# Nanobody interface with flagellar protein FlgN

The target is flagellar protein FlgN from Desulfurella.

Target sequence: MQEQLECIFQNIIAFYNELIEITKKETNCLTYIAVDDLETTIKHKKVVLQKLTANIRHLGELLKQEDKEKFSNYINTIKELSKKLEIQNQINAQIAQQHIAFSQSLIDLYSSFKKISQTYDKRSLIRYKSENNIRG

Starting nanobody, numbered sequentially rather than by an antibody scheme: QVQLQESGGGLVQPGGSLRLSCAASGLTSNILEMSWYRQAPGKERELVATTQAYTDYTQYADSVKGRFTISRDNAKNTVSLQMNSLKPEDTAVYYCNLEEVRDGRFYHYWGQGTQVTVSS

The two are predicted to dock like this:
Amino acid sequence: MQEQLECIFQNIIAFYNELIEITKKETNCLTYIAVDDLETTIKHKKVVLQKLTANIRHLGELLKQEDKEKFSNYINTIKELSKKLEIQNQINAQIAQQHIAFSQSLIDLYSSFKKISQTYDKRSLIRYKSENNIRG
Amino acid sequence: QVQLQESGGGLVQPGGSLRLSCAASGLTSNILEMSWYRQAPGKERELVATTQAYTDYTQYADSVKGRFTISRDNAKNTVSLQMNSLKPEDTAVYYCNLEEVRDGRFYHYWGQGTQVTVSS
Repeated sequence: MQEQLECIFQNIIAFYNELIEITKKETNCLTYIAVDDLETTIKHKKVVLQKLTANIRHLGELLKQEDKEKFSNYINTIKELSKKLEIQNQINAQIAQQHIAFSQSLIDLYSSFKKISQTYDKRSLIRYKSENNIRG
Repeated sequence: QVQLQESGGGLVQPGGSLRLSCAASGLTSNILEMSWYRQAPGKERELVATTQAYTDYTQYADSVKGRFTISRDNAKNTVSLQMNSLKPEDTAVYYCNLEEVRDGRFYHYWGQGTQVTVSS
């Protein structure tokens, strides 16, 4: 039982370490807009998260209240890793939001240029019609 | 030293079945996962199925889901892959992989592979 619990804690720590590394790779993909690498990285992240969740569920089935003091170092390490992952996830969310906002600003700008060009073209057609009617 | 012994490969007709087995010896620490990978000629090695020690986690490649079943015997440190309804596309060298965790890090070990050929 105690050896089983220690193995489960070690598994969870290993998956958190892997998730942190994957999330750092995600940051790089977001920074350089490497879309194909980002998709692959997110798929990998989802798989590792599923594995982590399975081990956390297994831990919850076996861990008793009196065991929590015996394994406090593992629990504290996991809490620290969870906070580190959360911070990195928040950074990635901010980078993604900034790219979306910048892209929307560019779309709005080019749309206004297209509207200006279309309006100018309409003015040319209206002037042509007006000149022909006046000449008449 | 960790050693992986694969068995059960061979030649089979389409629609047939094979059962692969992999036994691990020389283990010194926590086994996390046992998996099967395959590599067809000219292609990259791909995951076929994985199972974890002591959890309900199991994963299959989409191309084998419903046809292949991974199982393990924790007492013998053995993983098996039951392959049913075999197709020519399943032809590949099948590799056993063992993932071990030490000090919060993963270590991987590979078998030598066993050939599976699906042909009329």

Every structure and binding outcome here comes from computation, and none from experiment.

## CDR1 and CDR2 against the target helices

The variant with L to Y at position 32 and Q to N at position 52, modelled against the target, shows a large loss in affinity. In the starting nanobody, L32 in CDR1 rests against target N11 and F15, while Q52 in CDR2 hydrogen-bonds to target N55. The variant has no reliable pose, and the loss cannot be pinned on either swap. The starting design remains the parent sequence, the best so far and the base for the next variant.

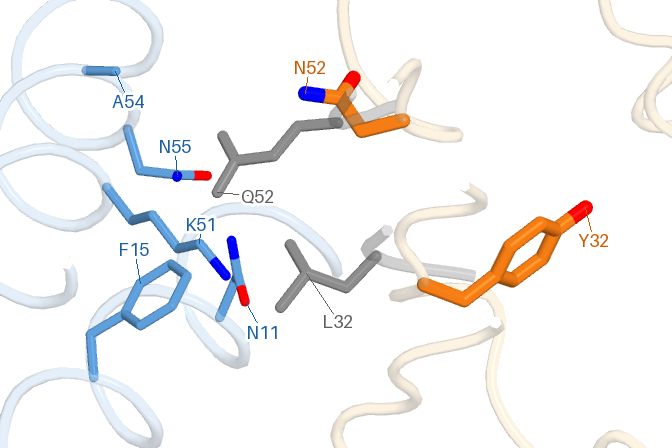
L to Y at position 32 and Q to N at position 52 near target N11, F15 and N55, with old side chains gray, new ones orange and target residues blue. The close-ups each come from a single predicted structure, whose polar contacts are dashed; some don't hold up in repeat predictions, and the text doesn't count them.

Put simply, Y to R at position 57 is predicted to make the binder stick far less tightly. Binder Y57, in CDR2, lies against target Q50 and K51. Arginine would bring positive charge near target K51 and R57, so repulsion is plausible, although the variant cannot be placed with confidence. The swap is dropped.

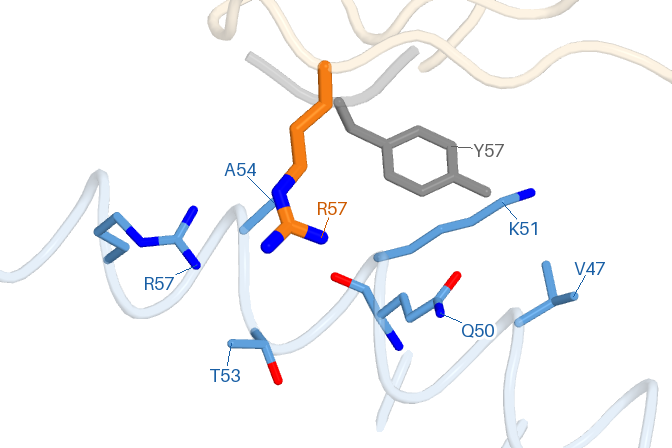
Y to R at position 57, laid onto the parent's pose, with target Q50, K51, A54 and R57.

## The CDR3 tip and the surface around target N11

When Y replaces D at position 103 of the parent sequence, predicted binding declines. Binder D103, in CDR3, only grazes target Q10, and the variant yields no dependable pose. The contacts do not explain the decline, and the parent sequence stays.

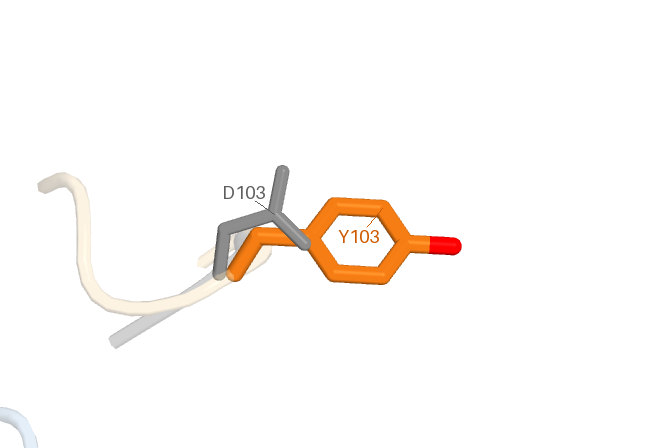
D to Y at position 103, laid onto the parent's pose, with no target residue close enough to draw.

The variant with D to N at position 103 and G to Y at position 104 is predicted to bind more avidly than the parent sequence. Position 103 gives up its faint touch on target Q10. Binder G104 offers a backbone hydrogen bond to target N17, whereas Y104 instead lies against target Q10, I13 and Y74. A ring can cover surface that glycine leaves bare, which may help, but neither swap is tested alone. Both enter the parent sequence.

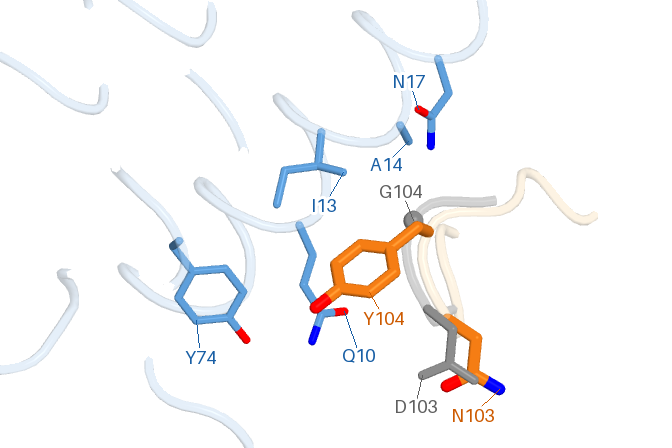
D to N at position 103 and G to Y at position 104, with target Q10, I13, N17 and Y74.

In terms of predicted binding, L to N at position 32 is an improvement over the parent sequence. Leucine touches target N11 and F15; asparagine stays against N11 and adds a hydrogen bond to it. An amide of similar size probably suits this polar neighbor better. Elsewhere, binder Q52 gains contact with target K51 and binder Y54 with target C7, while binder E33, T55 and V101 lose packing against target K51, H58 and A14, respectively. N32 is carried forward.

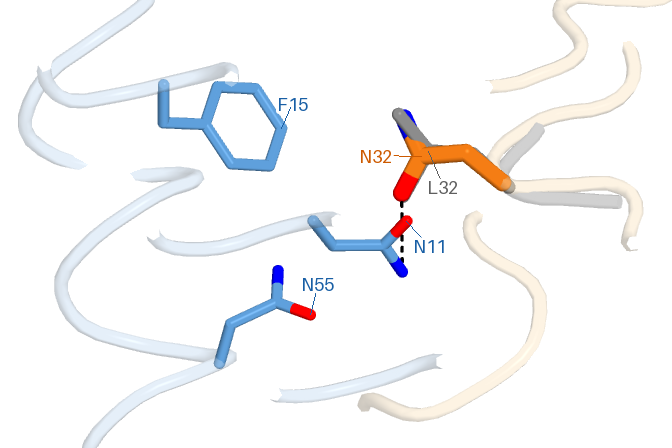
L to N at position 32, with target N11, F15 and N55.

## CDR2 beside target Q50 and K51

In the model, Y to G at position 57 appears to compromise binding severely. Glycine removes the ring that covers target Q50 and K51 and makes no lasting contact itself. Target K51 also loses its salt bridge with binder E33 and its contact with binder Q52, and binder F106 parts from target E18. The ring may therefore steady the interface beyond its own patch. The parent sequence keeps Y57.

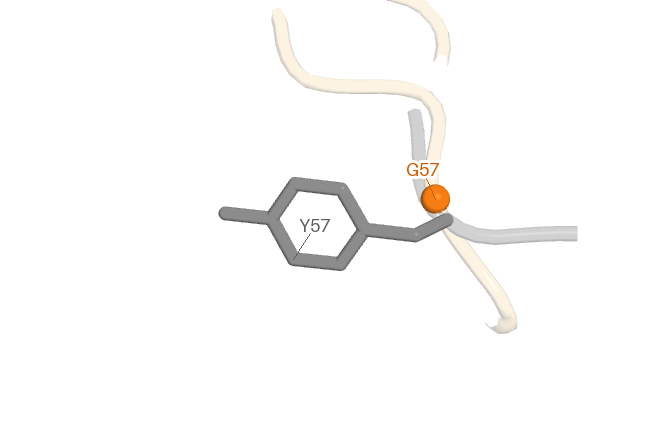
Y to G at position 57, with the old binder laid onto the new pose and no target residue close enough to draw.

The Y to N variant at position 57, assessed against the target, gives a large predicted loss in affinity. Asparagine merely brushes target K51, where tyrosine lies along both Q50 and K51. Binder Y104 gains a backbone hydrogen bond to target N17, but binder V101 leaves target Q10. A short amide seems a poor substitute for a broad ring against these long side chains, and the swap is discarded.

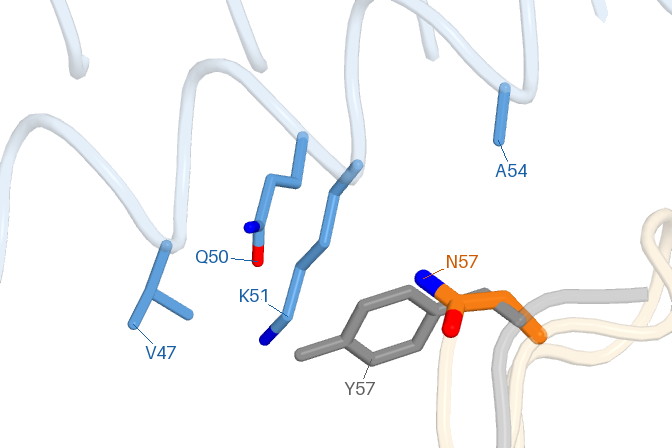
Y to N at position 57, with target V47, Q50, K51 and A54.

## Target Q4 to E21 and the flank of CDR2

Put simply, V to S at position 101 is expected to leave the binder sticking about as before. This CDR3 position trades valine's contact with target Q10 for a hydrogen bond to target N11. Binder E33, T55 and Y57 pick up packing against target K51, H58 and A54, respectively, while binder F106 loses target E18. The changes may roughly cancel, and V101 stays.

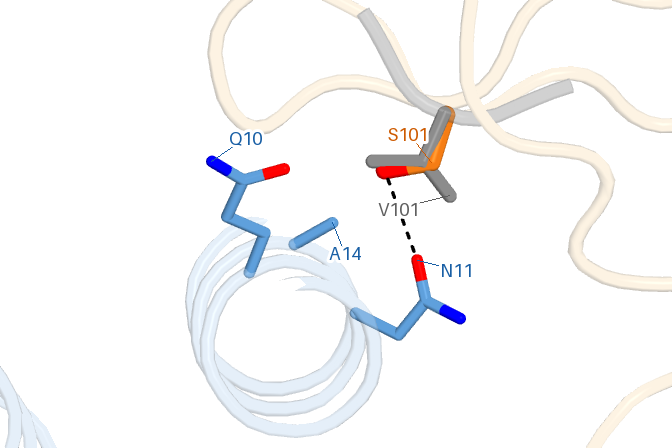
V to S at position 101, with target Q10, N11 and A14.

When Y to F at position 54 is introduced into the parent sequence, computed binding declines. At this CDR2 position, both residues sit against target Q4, C7 and I8 and make a backbone hydrogen bond to target H58. Only the hydroxyl is removed, and the unchanged contacts do not show why it matters. Y54 is retained.

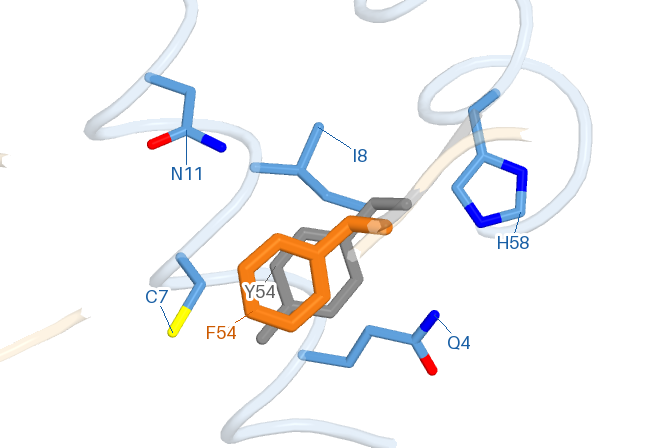
Y to F at position 54, with target Q4, C7, I8 and H58.

The T to I variant at position 58 is predicted to bind about as well as the parent sequence. Neither side chain at this CDR2 position stays in touch with the target, which may explain the tolerance. Binder E33 gains packing against target K51, binder V101 meets target A14, and the binder's Y104 backbone bonds to target N17, all without clear benefit. The swap is not kept.

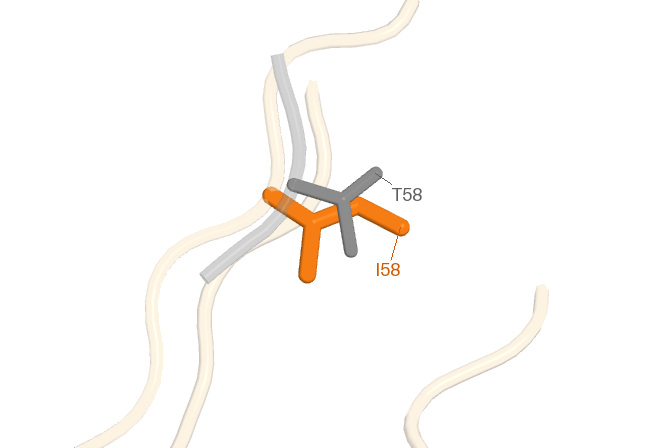
T to I at position 58, with no target residue close enough to draw.

In terms of modelled binding, V to N at position 101 is a step up from the parent sequence. Valine simply leans on target Q10, while asparagine hydrogen-bonds to the backbone of Q10 and to target N11. Serine bonds only to N11, so the amide's ability to bridge both may be the difference.

Further away, binder R105 forms a salt bridge with target E21, binder Y57 reaches target A54, and the binder's Y104 backbone bonds to target N17. Binder Q52, Y104 and F106 lose contact with target K51, Y74 and E18, respectively. These shifts may also contribute. N101 joins the parent sequence.

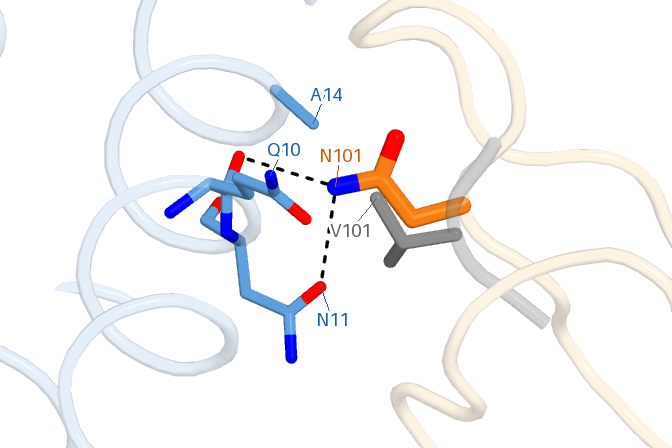
V to N at position 101, with target Q10, N11 and A14.

By the prediction, F to Y at position 106 appears to compromise binding badly. Binder F106, in CDR3, sits on the nonpolar side chains of target A14 and F15. An added hydroxyl might crowd this spot or be buried without a partner, but the variant has no trustworthy pose in which to check. F106 stays.

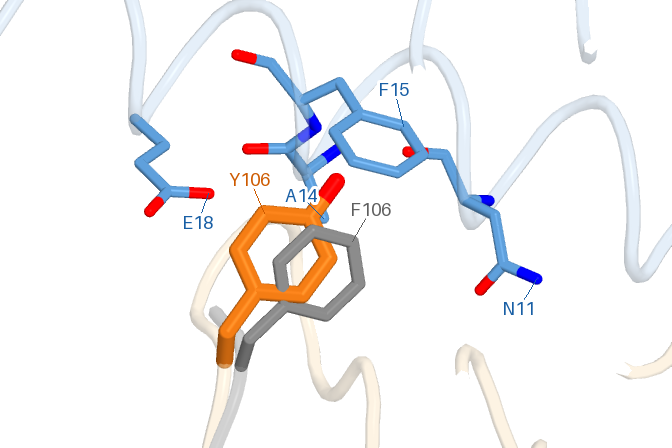
F to Y at position 106, laid onto the parent's pose, with target N11, A14, F15 and E18.

## CDR1 and CDR2 around target F15, A54 and N55

The N to F variant at position 32, modelled against the target, shows a large loss in affinity. In the current parent sequence, binder N32 rests against target N11 and F15, and phenylalanine touches the same pair. The losses fall in CDR2, where binder T55 leaves target A54 and N55 and binder Y57 leaves target K51. The bulkier ring may prop that loop away from the target. N32 is retained.

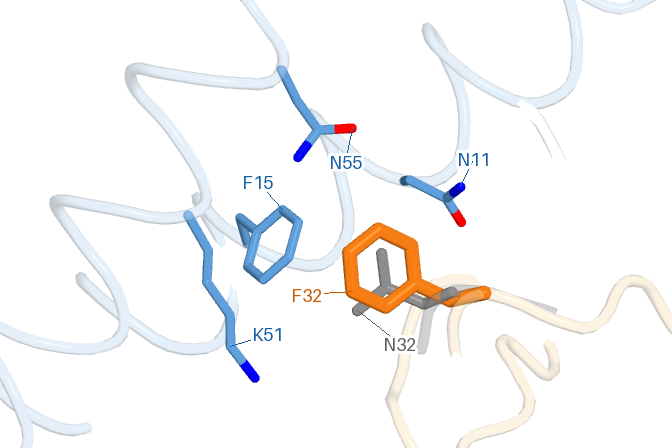
N to F at position 32, with target N11, F15, K51 and N55.

Put simply, Y to R at position 57, now made in the updated parent sequence, is predicted to make the binder stick less tightly. Tyrosine here contacts target K51 and A54. Arginine keeps only A54 and comes close to the target's own R57, while binder T55 loses its contact with target A54. Like charges side by side support the idea of repulsion, though the glycine and asparagine variants suggest that losing the ring is costly in itself. Y57 stays.

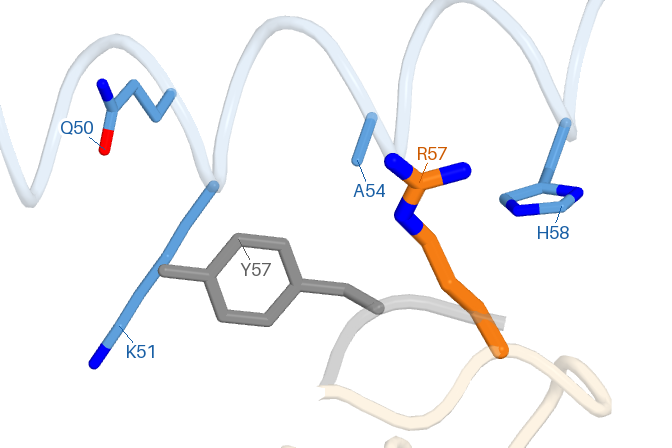
Y to R at position 57, with target Q50, K51, A54 and H58.

When N to K at position 32 is introduced, predicted binding weakens. Asparagine's contacts with target N11 and F15 disappear, and lysine finds no stable partner. Nearby binder N30 loses its contact with target C7 and its hydrogen bond to target N11, and binder T55 leaves target A54. A long, charged side chain seems to fit poorly here and unsettle its neighbors. The swap is dropped.

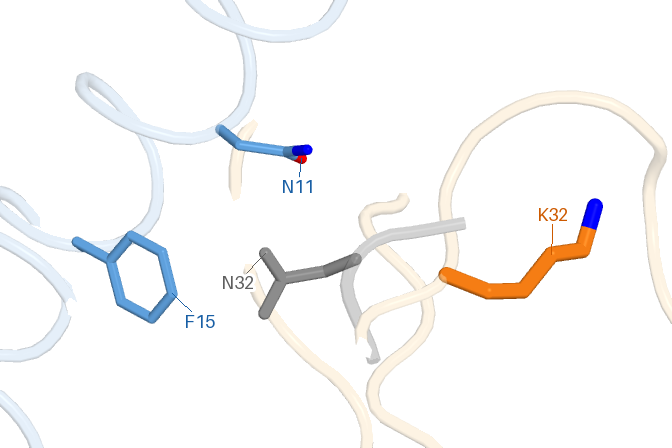
N to K at position 32, with target N11 and F15.

The T to S variant at position 55 is expected to bind more avidly than the parent sequence. Binder T55, in CDR2, touches target A54, N55 and H58; serine, smaller by a methyl group, keeps A54 and N55. Binder Q52 regains target K51, while binder Y54 loses its backbone hydrogen bond to target H58 and binder Y57 loses target A54. The smaller residue may let the loop settle more comfortably, but the contacts alone do not account for the gain. S55 is carried forward.

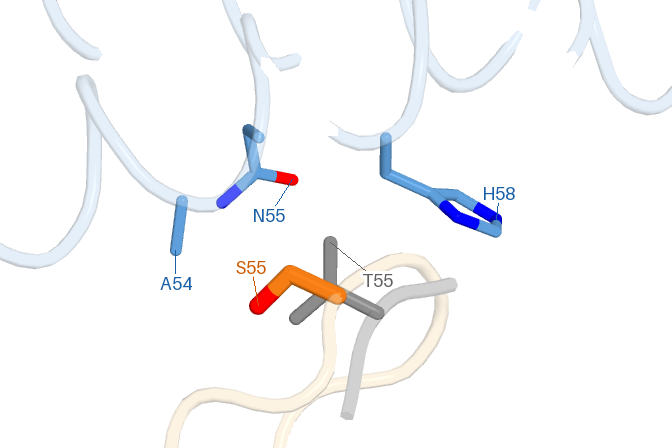
T to S at position 55, with target A54, N55 and H58.

In terms of predicted binding, Q to H at position 52 together with R to E at position 105 is a long step backward. Binder Q52 lies against target K51 and hydrogen-bonds to target N55, and binder R105, in CDR3, pairs with target E21. Histidine may miss glutamine's bonding geometry, and glutamate would face a like charge. Without a reliable pose or separate variants, neither swap can be singled out, and neither is kept.

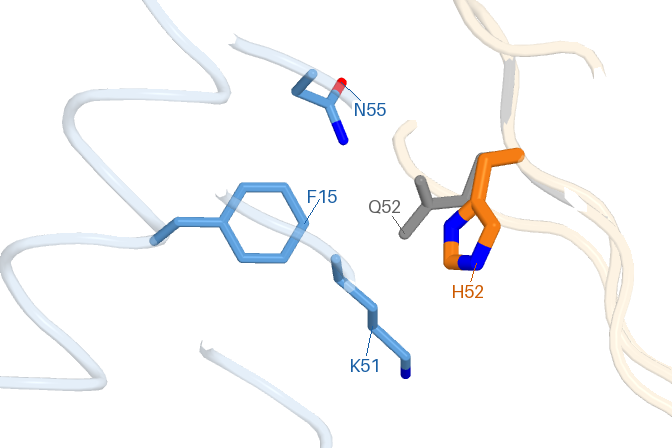
Q to H at position 52, laid onto the parent's pose, with target F15, K51 and N55.

## The whole interface

The best design overall carries L to N at position 32, T to S at 55, V to N at 101, D to N at 103 and G to Y at 104. It is predicted to bind far better than the starting nanobody, and its interface is modelled with confidence.

Final sequence: QVQLQESGGGLVQPGGSLRLSCAASGLTSNINEMSWYRQAPGKERELVATTQAYSDYTQYADSVKGRFTISRDNAKNTVSLQMNSLKPEDTAVYYCNLEENRNYRFYHYWGQGTQVTVSS

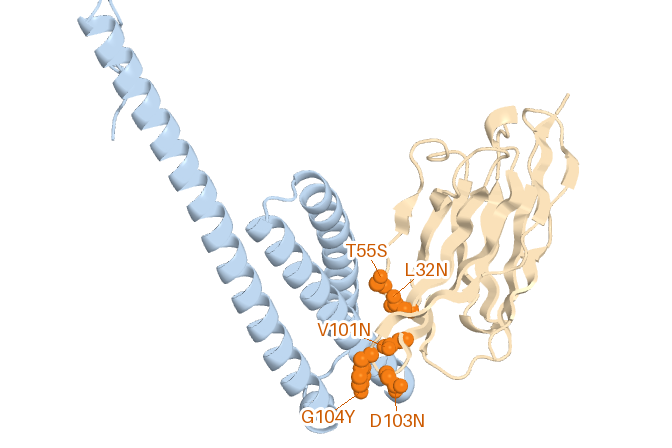
The final complex, with the target pale blue, the binder pale orange and side chains that differ from the start as orange spheres.

The predictions favor compact, neutral hydrogen-bonding side chains around target N11. Binder N30, N32 and N101 all bond to it, and N30 and N101 also reach the target backbone at C7 and Q10. Aromatic side chains cover the surrounding helical surface: binder Y54 on target Q4, C7 and I8, binder Y57 on target Q50 and K51, and binder F106 on target A14 and F15. Binder Y104 adds a ring on target Q10 and I13, though its predicted benefit is seen only together with N103. At binder position 55, serine is favored over threonine beside target A54 and N55.

The model also pairs opposite charges, with binder E33, D56 and R105 meeting target K51, R57 and E21, respectively, and it keeps binder Q52 bonded to target N55. These look worth preserving, although no variant changes any of these binder residues alone.

The predictions disfavor replacing binder Y57 with glycine, asparagine or arginine, putting a bulky ring or lysine at position 32, and putting tyrosine at 103. They also distinguish closely related aromatics, preferring the tyrosine hydroxyl at binder position 54 and strongly preferring plain phenylalanine at 106.